# Antibody substitutions at the BolA interface

The target is the DNA-binding transcriptional regulator BolA from Escherichia coli.

Target sequence: MMIRERIEEKLRAAFQPVFLEVVDESYRHNVPAGSESHFKVVLVSDRFTGERFLNRHRMIYSTLAEELSTTVHALALHTYTIKEWEGLQDTVFASPPCRGAGSIA

Starting Fv, numbered sequentially along each chain: VH: EVQLVQSGAEVKKPGASVKVSCKASGYTFTNHHIHWVRQAPGQGLEWIGYISPIYDYATYRRKFQGRVTMTADTSTSTVYMELSSLRSEDTAVYYCARESKLFKDDDGFAYWGQGTLVTVSS VL: DVQVTQSPSSLSASVGDRVTITCRSSQSLDFYGLFDALSWYLHKPGKAPQLLIYEASNLESGVPDRFSGSGSGTDFTLTISSLQPEDFATYYCQQYLLDPLTFGQGTKVEIK

Here is the predicted structure of the unmutated complex.
């Protein structure tokens, strides 16, 4: 199973998102081809209701603990509740630059 | 310019309730959480909880659970904190503060209201 | 709950002195190797608290560079390299890794 697919499966199971995008962005970094080490995640779920930004990221990091301990080096996380997502639909959000701006070590 | 402006000082008797307001301006109100922090005389800062205005949803420190209610009015960009069953030890300056970032990993309180003195005396 | 404990509780210093205040956390404040979720505040009577340092070592915009933060994990330090008359205040560390958010008990800095 591809690492991206495993991430998608785990996040869907944990968060029941109304929208989920998982993109392998490893090609933007100085890593070997096929490394699957850097991902952008856009996750829209009411599991984040009332949660501070750091709490949401911890929920995702906890869900992906195995992948983060082995293959995944960085996650660029964009987390929203449904109401937040609806209020921001005409706003463009881009992944951070690949040198780890906004990424996790 | 981000501003948080709080309601004026209150004097209450034990057993009463107090409702403190915090009016936000200079930013999109629903994009940030508002925290409440108090300081009793001679004491340090104590976190009470926070509210997510977009959901009108609050999280409270356990010691305040059941006595505190936070609400938001998006039409006036105002957050309210109501503390009930007041005791003399609830005498404090109450601050609202804004969480600094919505989409980054760091959470400092860069913006604070001016504070509201609540005095509870018989 | 995460406890944060400051030392000393108070100190007296002269203008120009180097001042250090420590903050110890009951749990690591490391967030996955990216930063430590600790902030420092200055608080004067009759004023709102002022954020000085976030992520343990990042200077907040508009704060003089005589203030610096260091440390990681459970042990953190706020340093004032050359104390100024306006720096007499009570200083608080605050962890924001886990709910409930908690503050240190404060360190009062008196200028003589």
């Amino acid at each position: 199973m591809m690492i991206r697919e495993r991430i998608e499966e785990k996040l869907r199971a944990a968060f029941q998102p109304v929208f989920l995008e998982v993109v392998d962005e490893s090609y933007r970094h100085n890593v070997p081809a096929g490394s699957e080490s850097h991902f952008k995640v856009v996750l829209v779920s009411d599991r984040f209701t009332g949660e501070r930004f750091l709490n949401r990221h911890r929920m995702i990091y906890s869900t992906l603990a195995e992948e983060l301990s082995t293959t995944v080096h960085a996650l660029a996380l964009h987390t929203y509740t449904i109401k937040e997502w609806e209020g921001l639909q005409d706003t463009v959000f881009a992944s951070p630059p690949c040198r780890g701006a906004g990424s996790i070590a | 310019e981000v501003q948080l402006v709080q309601s004026g000082a209150e004097v209450k008797k034990p057993g009463a309730s107090v409702k403190v307001s915090c009016k936000a301006s200079g930013y999109t109100f629903t994009n940030h959480h508002i925290h409440w922090v108090r300081q009793a005389p001679g004491q340090g800062l104590e976190w009470i909880g926070y509210i997510s205005p977009i959901y009108d949803y609050a999280t409270y420190r356990r010691k305040f659970q059941g006595r505190v209610t936070m609400t938001a009015d998006t039409s006036t960009s105002t957050v309210y904190m109501e503390l009930s069953s007041l005791r003399s030890e609830d005498t404090a300056v109450y601050y609202c503060a804004r969480e600094s970032k919505l989409f980054k990993d760091d959470d400092g309180f860069a913006y604070w209201g001016q504070g509201t003195l609540v005095t509870v005396s018989s | 709950d995460v406890q944060v404990t400051q030392s000393p509780s108070s100190l007296s210093a002269s203008v120009g002195d180097r001042v250090t205040i420590t903050c110890r956390s009951s749990q690591s404040l490391d967030f996955y190797g990216l930063f430590d979720a600790l902030s420092w505040y200055l608080h004067k009577p009759g004023k709102a608290p002022q954020l000085l340092i976030y992520e343990a070592s990042n200077l907040e915009s508009g704060v003089p560079d005589r203030f610096s933060g260091s440390g990681s994990g459970t042990d953190f330090t706020l340093t004032i390299s050359s104390l100024q008359p306006e720096d007499f205040a009570t200083y608080y560390c605050q962890q924001y890794l886990l709910d409930p958010l908690t503050f240190g008990q404060g360190t009062k800095v008196e200028i003589k």

All structures and binding effects here are computed estimates, and none has been checked by experiment.

## The BolA helix around His57 and Arg58

What does VH p.Asp105Met, in CDR-H3, do to the starting design?

Prediction: It is expected to boost binding. VH Asp105 hydrogen-bonds to BolA His57, whereas methionine packs against it, suggesting that a flexible nonpolar chain suits this spot. The pose also shifts, bringing VH His33 onto BolA Phe53, so the benefit may not be purely local. This mutant becomes the parent, the design on which further substitutions are made.

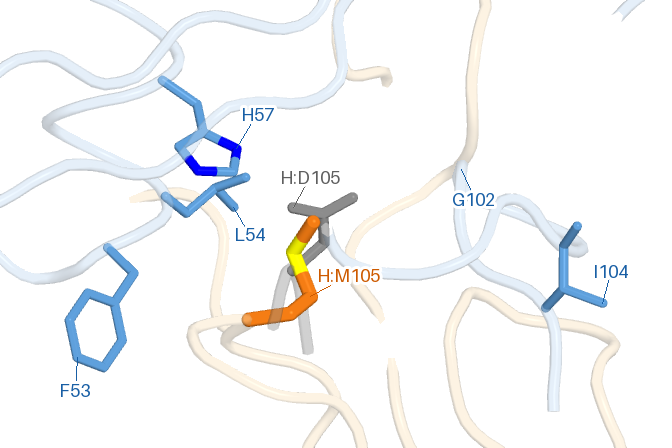
VH p.Asp105Met, with the old side chain gray, the new one orange and BolA residues, including Phe53, Leu54 and His57, blue. In every panel, a dashed line is a polar contact in that particular model; the discussion ignores those that don't recur across predictions.

How does the parent respond to VL p.Tyr32Phe/p.Leu97Asp, in CDR-L1 and CDR-L3?

Prediction: Modeled affinity rises. VL Phe32 keeps the tyrosine's packing against BolA Arg58 and Tyr61 and adds Ser62. VL Asp97 retains the backbone hydrogen bonds to BolA Arg52 and Arg58, while its carboxylate forms a salt bridge with Arg58. Either substitution could be responsible, and both are carried forward.

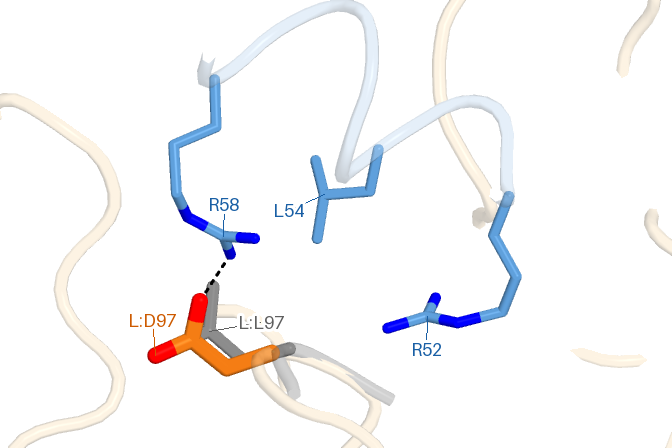
VL p.Leu97Asp with BolA Arg52, Leu54 and Arg58.

## CDR-H2 and BolA Thr81

What follows from VH p.Tyr55Glu, which trades a ring for an acid?

Prediction: The substitution is predicted to be advantageous. VH Tyr55 rests against BolA Thr49 and Lys83; glutamate packs against Thr81 and Lys83 and hydrogen-bonds to Thr81. That polar fit may outweigh the nearby like charge of BolA Glu84. This mutant is the new parent.

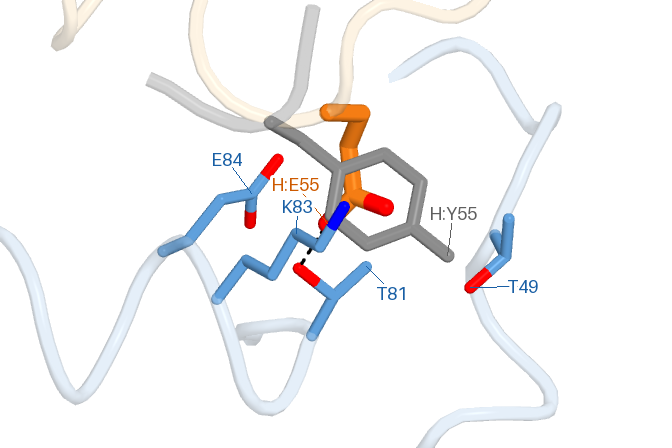
VH p.Tyr55Glu with BolA Thr49, Thr81, Lys83 and Glu84.

## The loops facing BolA Arg52 to Arg58

What happens with VH p.Asp106Trp/VL p.Asp97Trp, placing a tryptophan in each CDR3?

Prediction: Computed affinity falls. VH Asp106 forms a salt bridge with BolA Arg52 and hydrogen-bonds to the backbone of Phe53 and Leu54, but tryptophan finds no stable contact. VL Trp97 packs against BolA Arg58, losing that salt bridge and the backbone bond to Arg52. The bulky rings may fit poorly, though their effects cannot be separated. The parent stays.

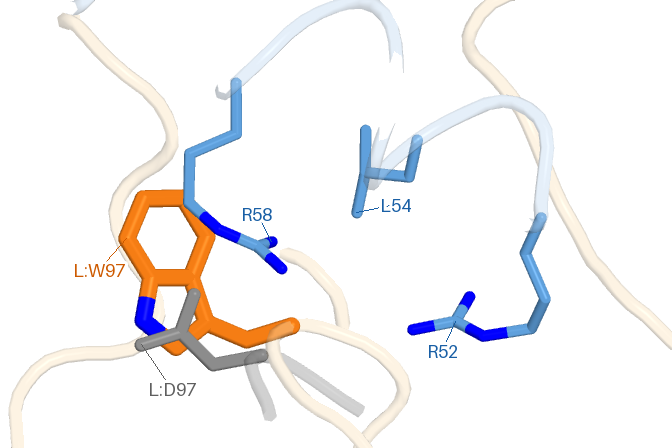
VL p.Asp97Trp with BolA Arg52, Leu54 and Arg58.

Does shortening a CDR-H3 side chain through VH p.Lys104Ser matter?

Prediction: Binding is expected to stay about level. VH Lys104 lies against BolA Phe53 and Tyr80, while serine only grazes Phe53 and His57. New packing by VH Phe103, including against BolA Phe53 and Leu88, may compensate. The parent keeps lysine.

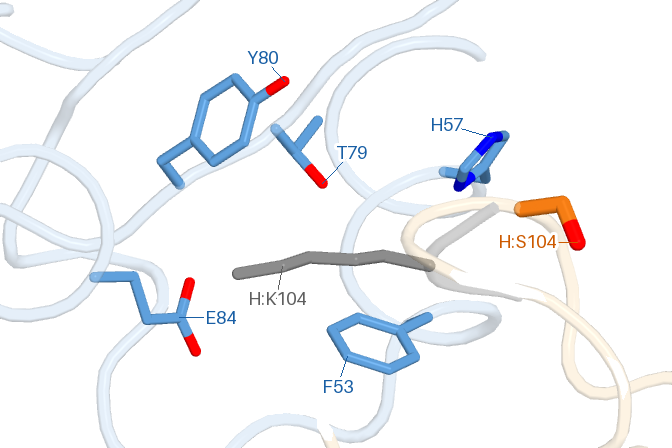
VH p.Lys104Ser with BolA Phe53, His57 and Tyr80.

How does VL p.Phe31Asp, in CDR-L1, fare?

Prediction: It is predicted to be severely damaging. VL Phe31 spans BolA Leu54, His57, Arg58 and Tyr61. Aspartate gains a salt bridge with Arg58 but packs only against Leu54, and VH Met105 loses contact with BolA His57. A charge pair apparently cannot replace broad aromatic coverage of this helix, and the mutant is dropped.

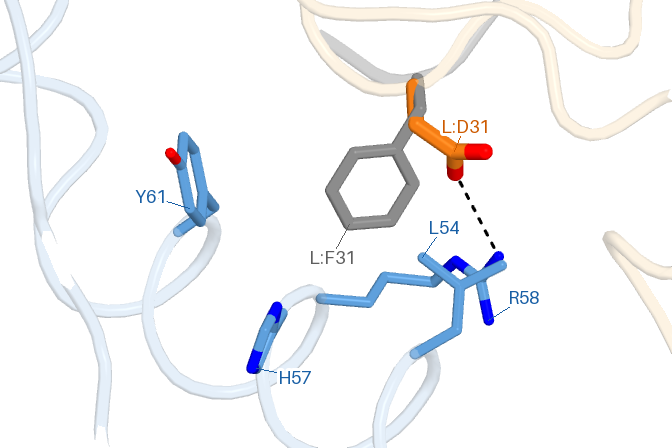
VL p.Phe31Asp with BolA Leu54, His57, Arg58 and Tyr61.

What is the effect of VH p.Glu99Val, at the base of CDR-H3?

Prediction: Modeled affinity hardly moves. The glutamate only brushes BolA Phe53, and valine makes no lasting contact, so little seems to be at stake. The parent is unchanged.

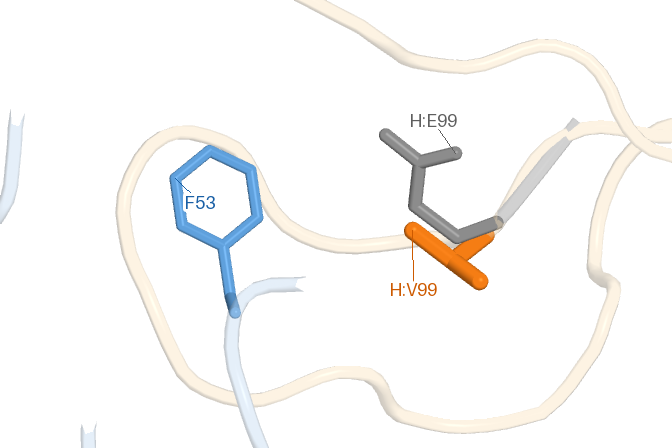
VH p.Glu99Val with BolA Phe53.

## CDR-H3 and the BolA strand

What does reversing a charge with VH p.Lys104Glu do?

Prediction: The reversal is predicted to be tolerated, without a clear gain. In place of lysine's packing against BolA Phe53 and Tyr80, glutamate hydrogen-bonds to His78, Tyr80 and Ser103, and through its backbone to His57. Polar groups must shed water to pair, which may explain why the added bonds bring so little. The substitution is not adopted here.

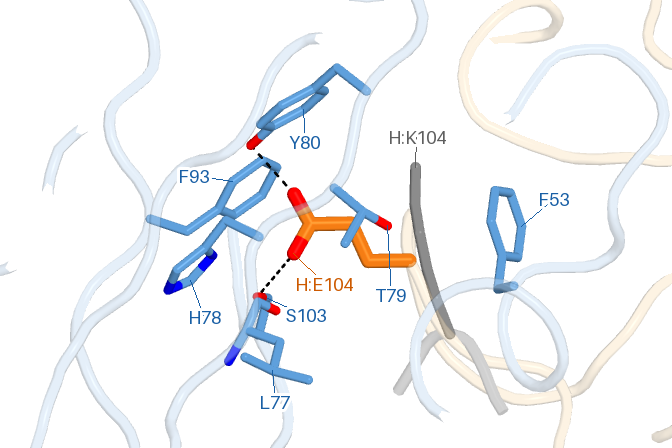
VH p.Lys104Glu with BolA Phe53, His78, Tyr80, Phe93 and Ser103.

## BolA Phe53 and the interface rim

How does VH p.His33Leu, in CDR-H1, compare with the parent?

Prediction: The two have similar computed affinity. Histidine leans on BolA Phe53, and leucine on Arg52 instead. VH Phe103 picks up contact with BolA Phe53, so packing seems merely redistributed. Histidine is retained.

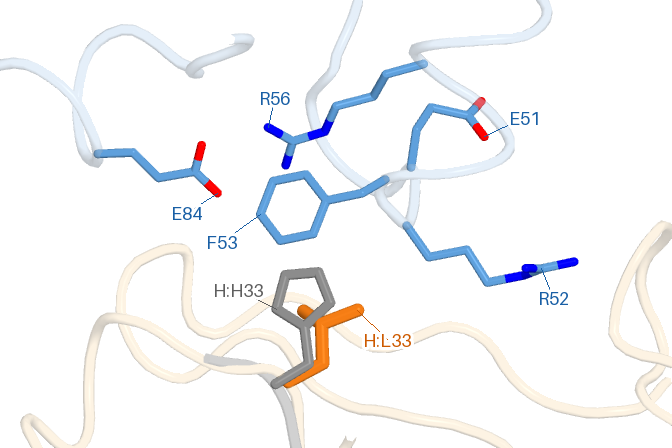
VH p.His33Leu with BolA Glu51, Arg52, Phe53 and Arg56.

What comes of VH p.Ser100Arg/VL p.Gly33Asn, in CDR-H3 and CDR-L1?

Prediction: The pair is expected to be neutral. Neither position engages BolA consistently, before or after, and the contacts that shift elsewhere bring no net benefit. The parent stands.

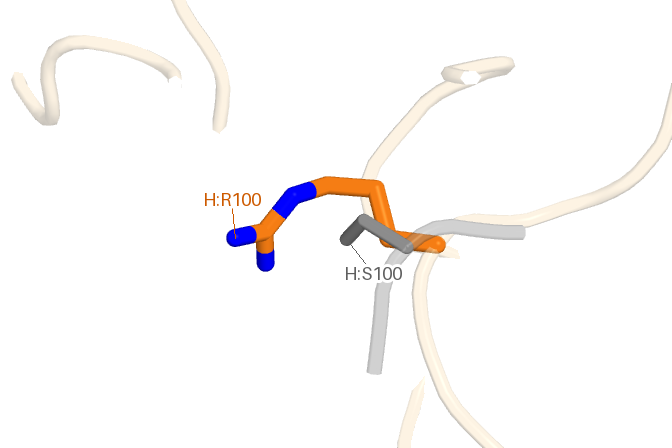
VH p.Ser100Arg, with no BolA residue near enough to draw.

How does VH p.Asn31Tyr/VH p.Glu99Asp/VL p.Leu98Asp, spanning CDR-H1, CDR-H3 and CDR-L3, perform?

Prediction: Modeled binding is essentially unchanged. VH Asn31 skims BolA Phe53, whereas tyrosine packs against Leu88 and hydrogen-bonds to Thr91. The other two positions remain marginal. Meanwhile VH Tyr50 and VL Asp97 lose hydrogen bonds to BolA Arg52, perhaps offsetting the new contacts. None of the three is kept.

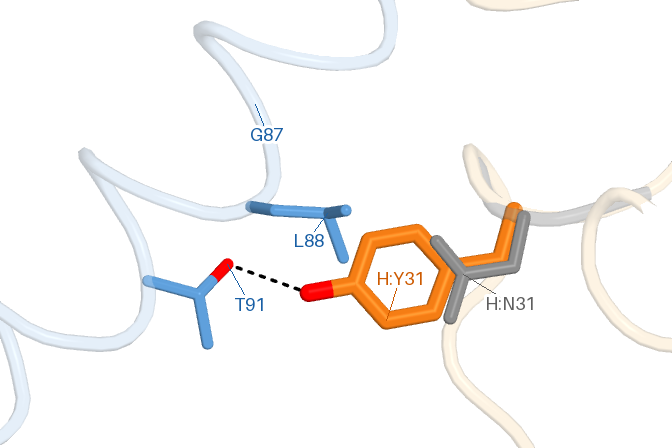
VH p.Asn31Tyr with BolA Gly87, Leu88 and Thr91.

## The CDR3 loops and their neighbors

What results from VH p.Tyr57Lys/VH p.Lys104Ser/VL p.Asp97Leu, in CDR-H2 and both CDR3 loops?

Prediction: The combination is predicted to be tolerated, with no advantage. VH Lys57 meets BolA Gly50 as the tyrosine does, VH Ser104 gives up packing against BolA Phe53 and Tyr80, and VL Leu97 loses the salt bridge to BolA Arg58. That bridge therefore looks dispensable in this setting. BolA Arg52 switches its own salt bridge from VH Asp106 to VH Asp107, which may cushion the changes. The parent remains.

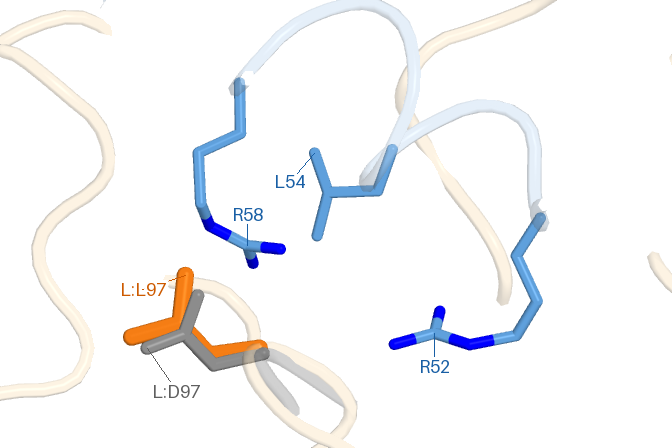
VL p.Asp97Leu with BolA Arg52, Leu54 and Arg58.

Does VH p.Ser100Arg/p.Asp107Glu, lengthening two CDR-H3 side chains, make a difference?

Prediction: Computed affinity holds steady. Neither the old nor the new residues maintain contact with BolA. Although VH Phe103 gains packing against BolA Phe53 and Leu88, the mutant does not replace the parent.

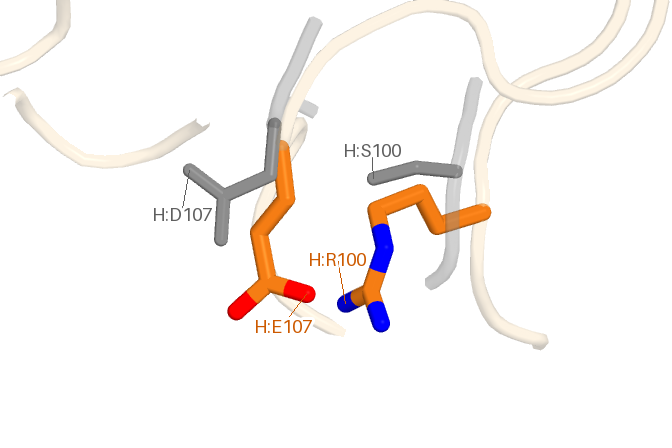
VH p.Ser100Arg/p.Asp107Glu, with no BolA residue within drawing range.

What happens when VH p.Asp106Tyr is introduced into CDR-H3?

Prediction: Binding is expected to be about the same. Aspartate's salt bridge to BolA Arg52 and its bonds to the target backbone disappear. Tyrosine instead packs against BolA Leu54 and His57 and hydrogen-bonds to His57, which VH Met105 no longer touches. Unlike tryptophan here, it finds replacement contacts, plausibly balancing the loss. The parent keeps aspartate.

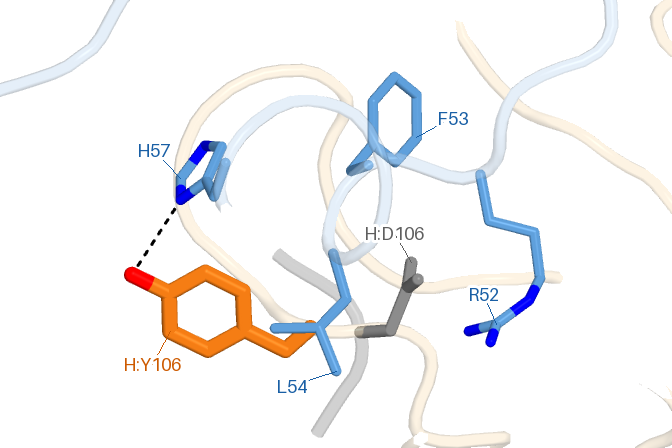
VH p.Asp106Tyr with BolA Arg52, Phe53, Leu54 and His57.

How does a flexible chain serve in CDR-L1, through VL p.Phe32Met?

Prediction: It is predicted to diminish binding. Methionine preserves the ring's contacts with BolA Arg58 and Tyr61 but not Ser62, and neighboring VL Phe31 loses touch with BolA Tyr61. A flat, rigid ring probably supports this patch better, and phenylalanine stays.

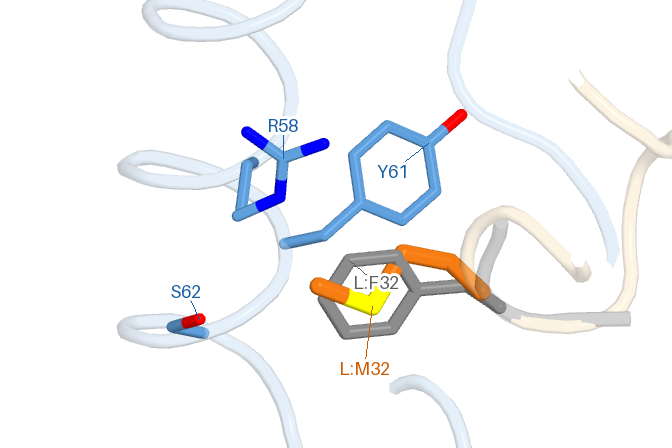
VL p.Phe32Met with BolA Arg58, Tyr61 and Ser62.

What does combining VH p.Ser100Arg/p.Lys104Glu/p.Asp107Glu in CDR-H3 do?

Prediction: Modeled affinity rises slightly. VH Glu104 exchanges lysine's packing against BolA Phe53 and Tyr80 for packing and a hydrogen bond with His78, plus a backbone bond to His57. VH positions 100 and 107 still lack stable target contacts. Tested separately, that pair and the VH Glu104 substitution are each predicted to be neutral, and the contacts do not explain their small joint benefit. All three are carried forward.

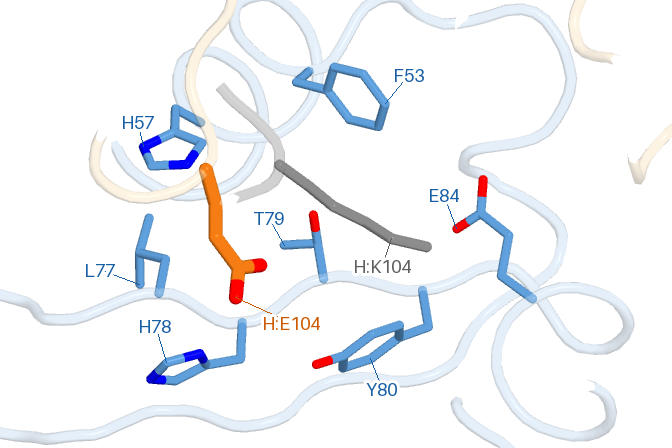
VH p.Lys104Glu with BolA Phe53, His57, His78 and Tyr80.

## The whole interface

This last mutant is the best overall, with a confidently modeled interface and predicted binding far above that of the starting design. It carries VH p.Tyr55Glu/p.Ser100Arg/p.Lys104Glu/p.Asp105Met/p.Asp107Glu and VL p.Tyr32Phe/p.Leu97Asp.

Final Fv: VH: EVQLVQSGAEVKKPGASVKVSCKASGYTFTNHHIHWVRQAPGQGLEWIGYISPIEDYATYRRKFQGRVTMTADTSTSTVYMELSSLRSEDTAVYYCARERKLFEMDEGFAYWGQGTLVTVSS VL: DVQVTQSPSSLSASVGDRVTITCRSSQSLDFFGLFDALSWYLHKPGKAPQLLIYEASNLESGVPDRFSGSGSGTDFTLTISSLQPEDFATYYCQQYDLDPLTFGQGTKVEIK

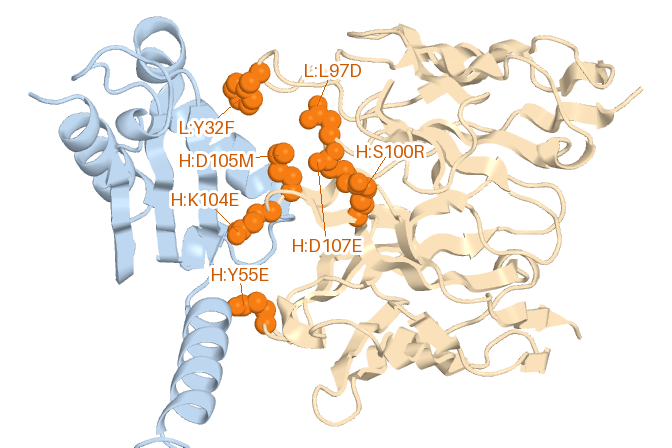
The final complex, with BolA pale blue, the Fv pale orange and side chains that differ from the start as orange spheres.

The predictions favor nonpolar coverage of the BolA helix bearing Leu54, His57, Arg58 and Tyr61, with phenylalanines at VL 31 and 32 and methionine at VH 105. Polar contacts surround this patch. Glutamate is preferred to tyrosine at VH 55, beside BolA Thr81, and VH Tyr50 hydrogen-bonds to the backbone of BolA Gly50 and Arg52. VH Glu104 reaches BolA His78, but shows a slight predicted benefit only alongside VH Arg100 and Glu107.

Acids pair with the target's arginines: VH Asp106 and VL Asp99 with BolA Arg52, and VL Asp97 with BolA Arg58. Those at VH 106 and VL 97 appear replaceable in some settings, and extra contacts at the rim generally bring little. The predictions argue against tryptophans at VH 106 and VL 97 together, against methionine at VL 32 and, most strongly, against trading the ring of VL Phe31 for aspartate.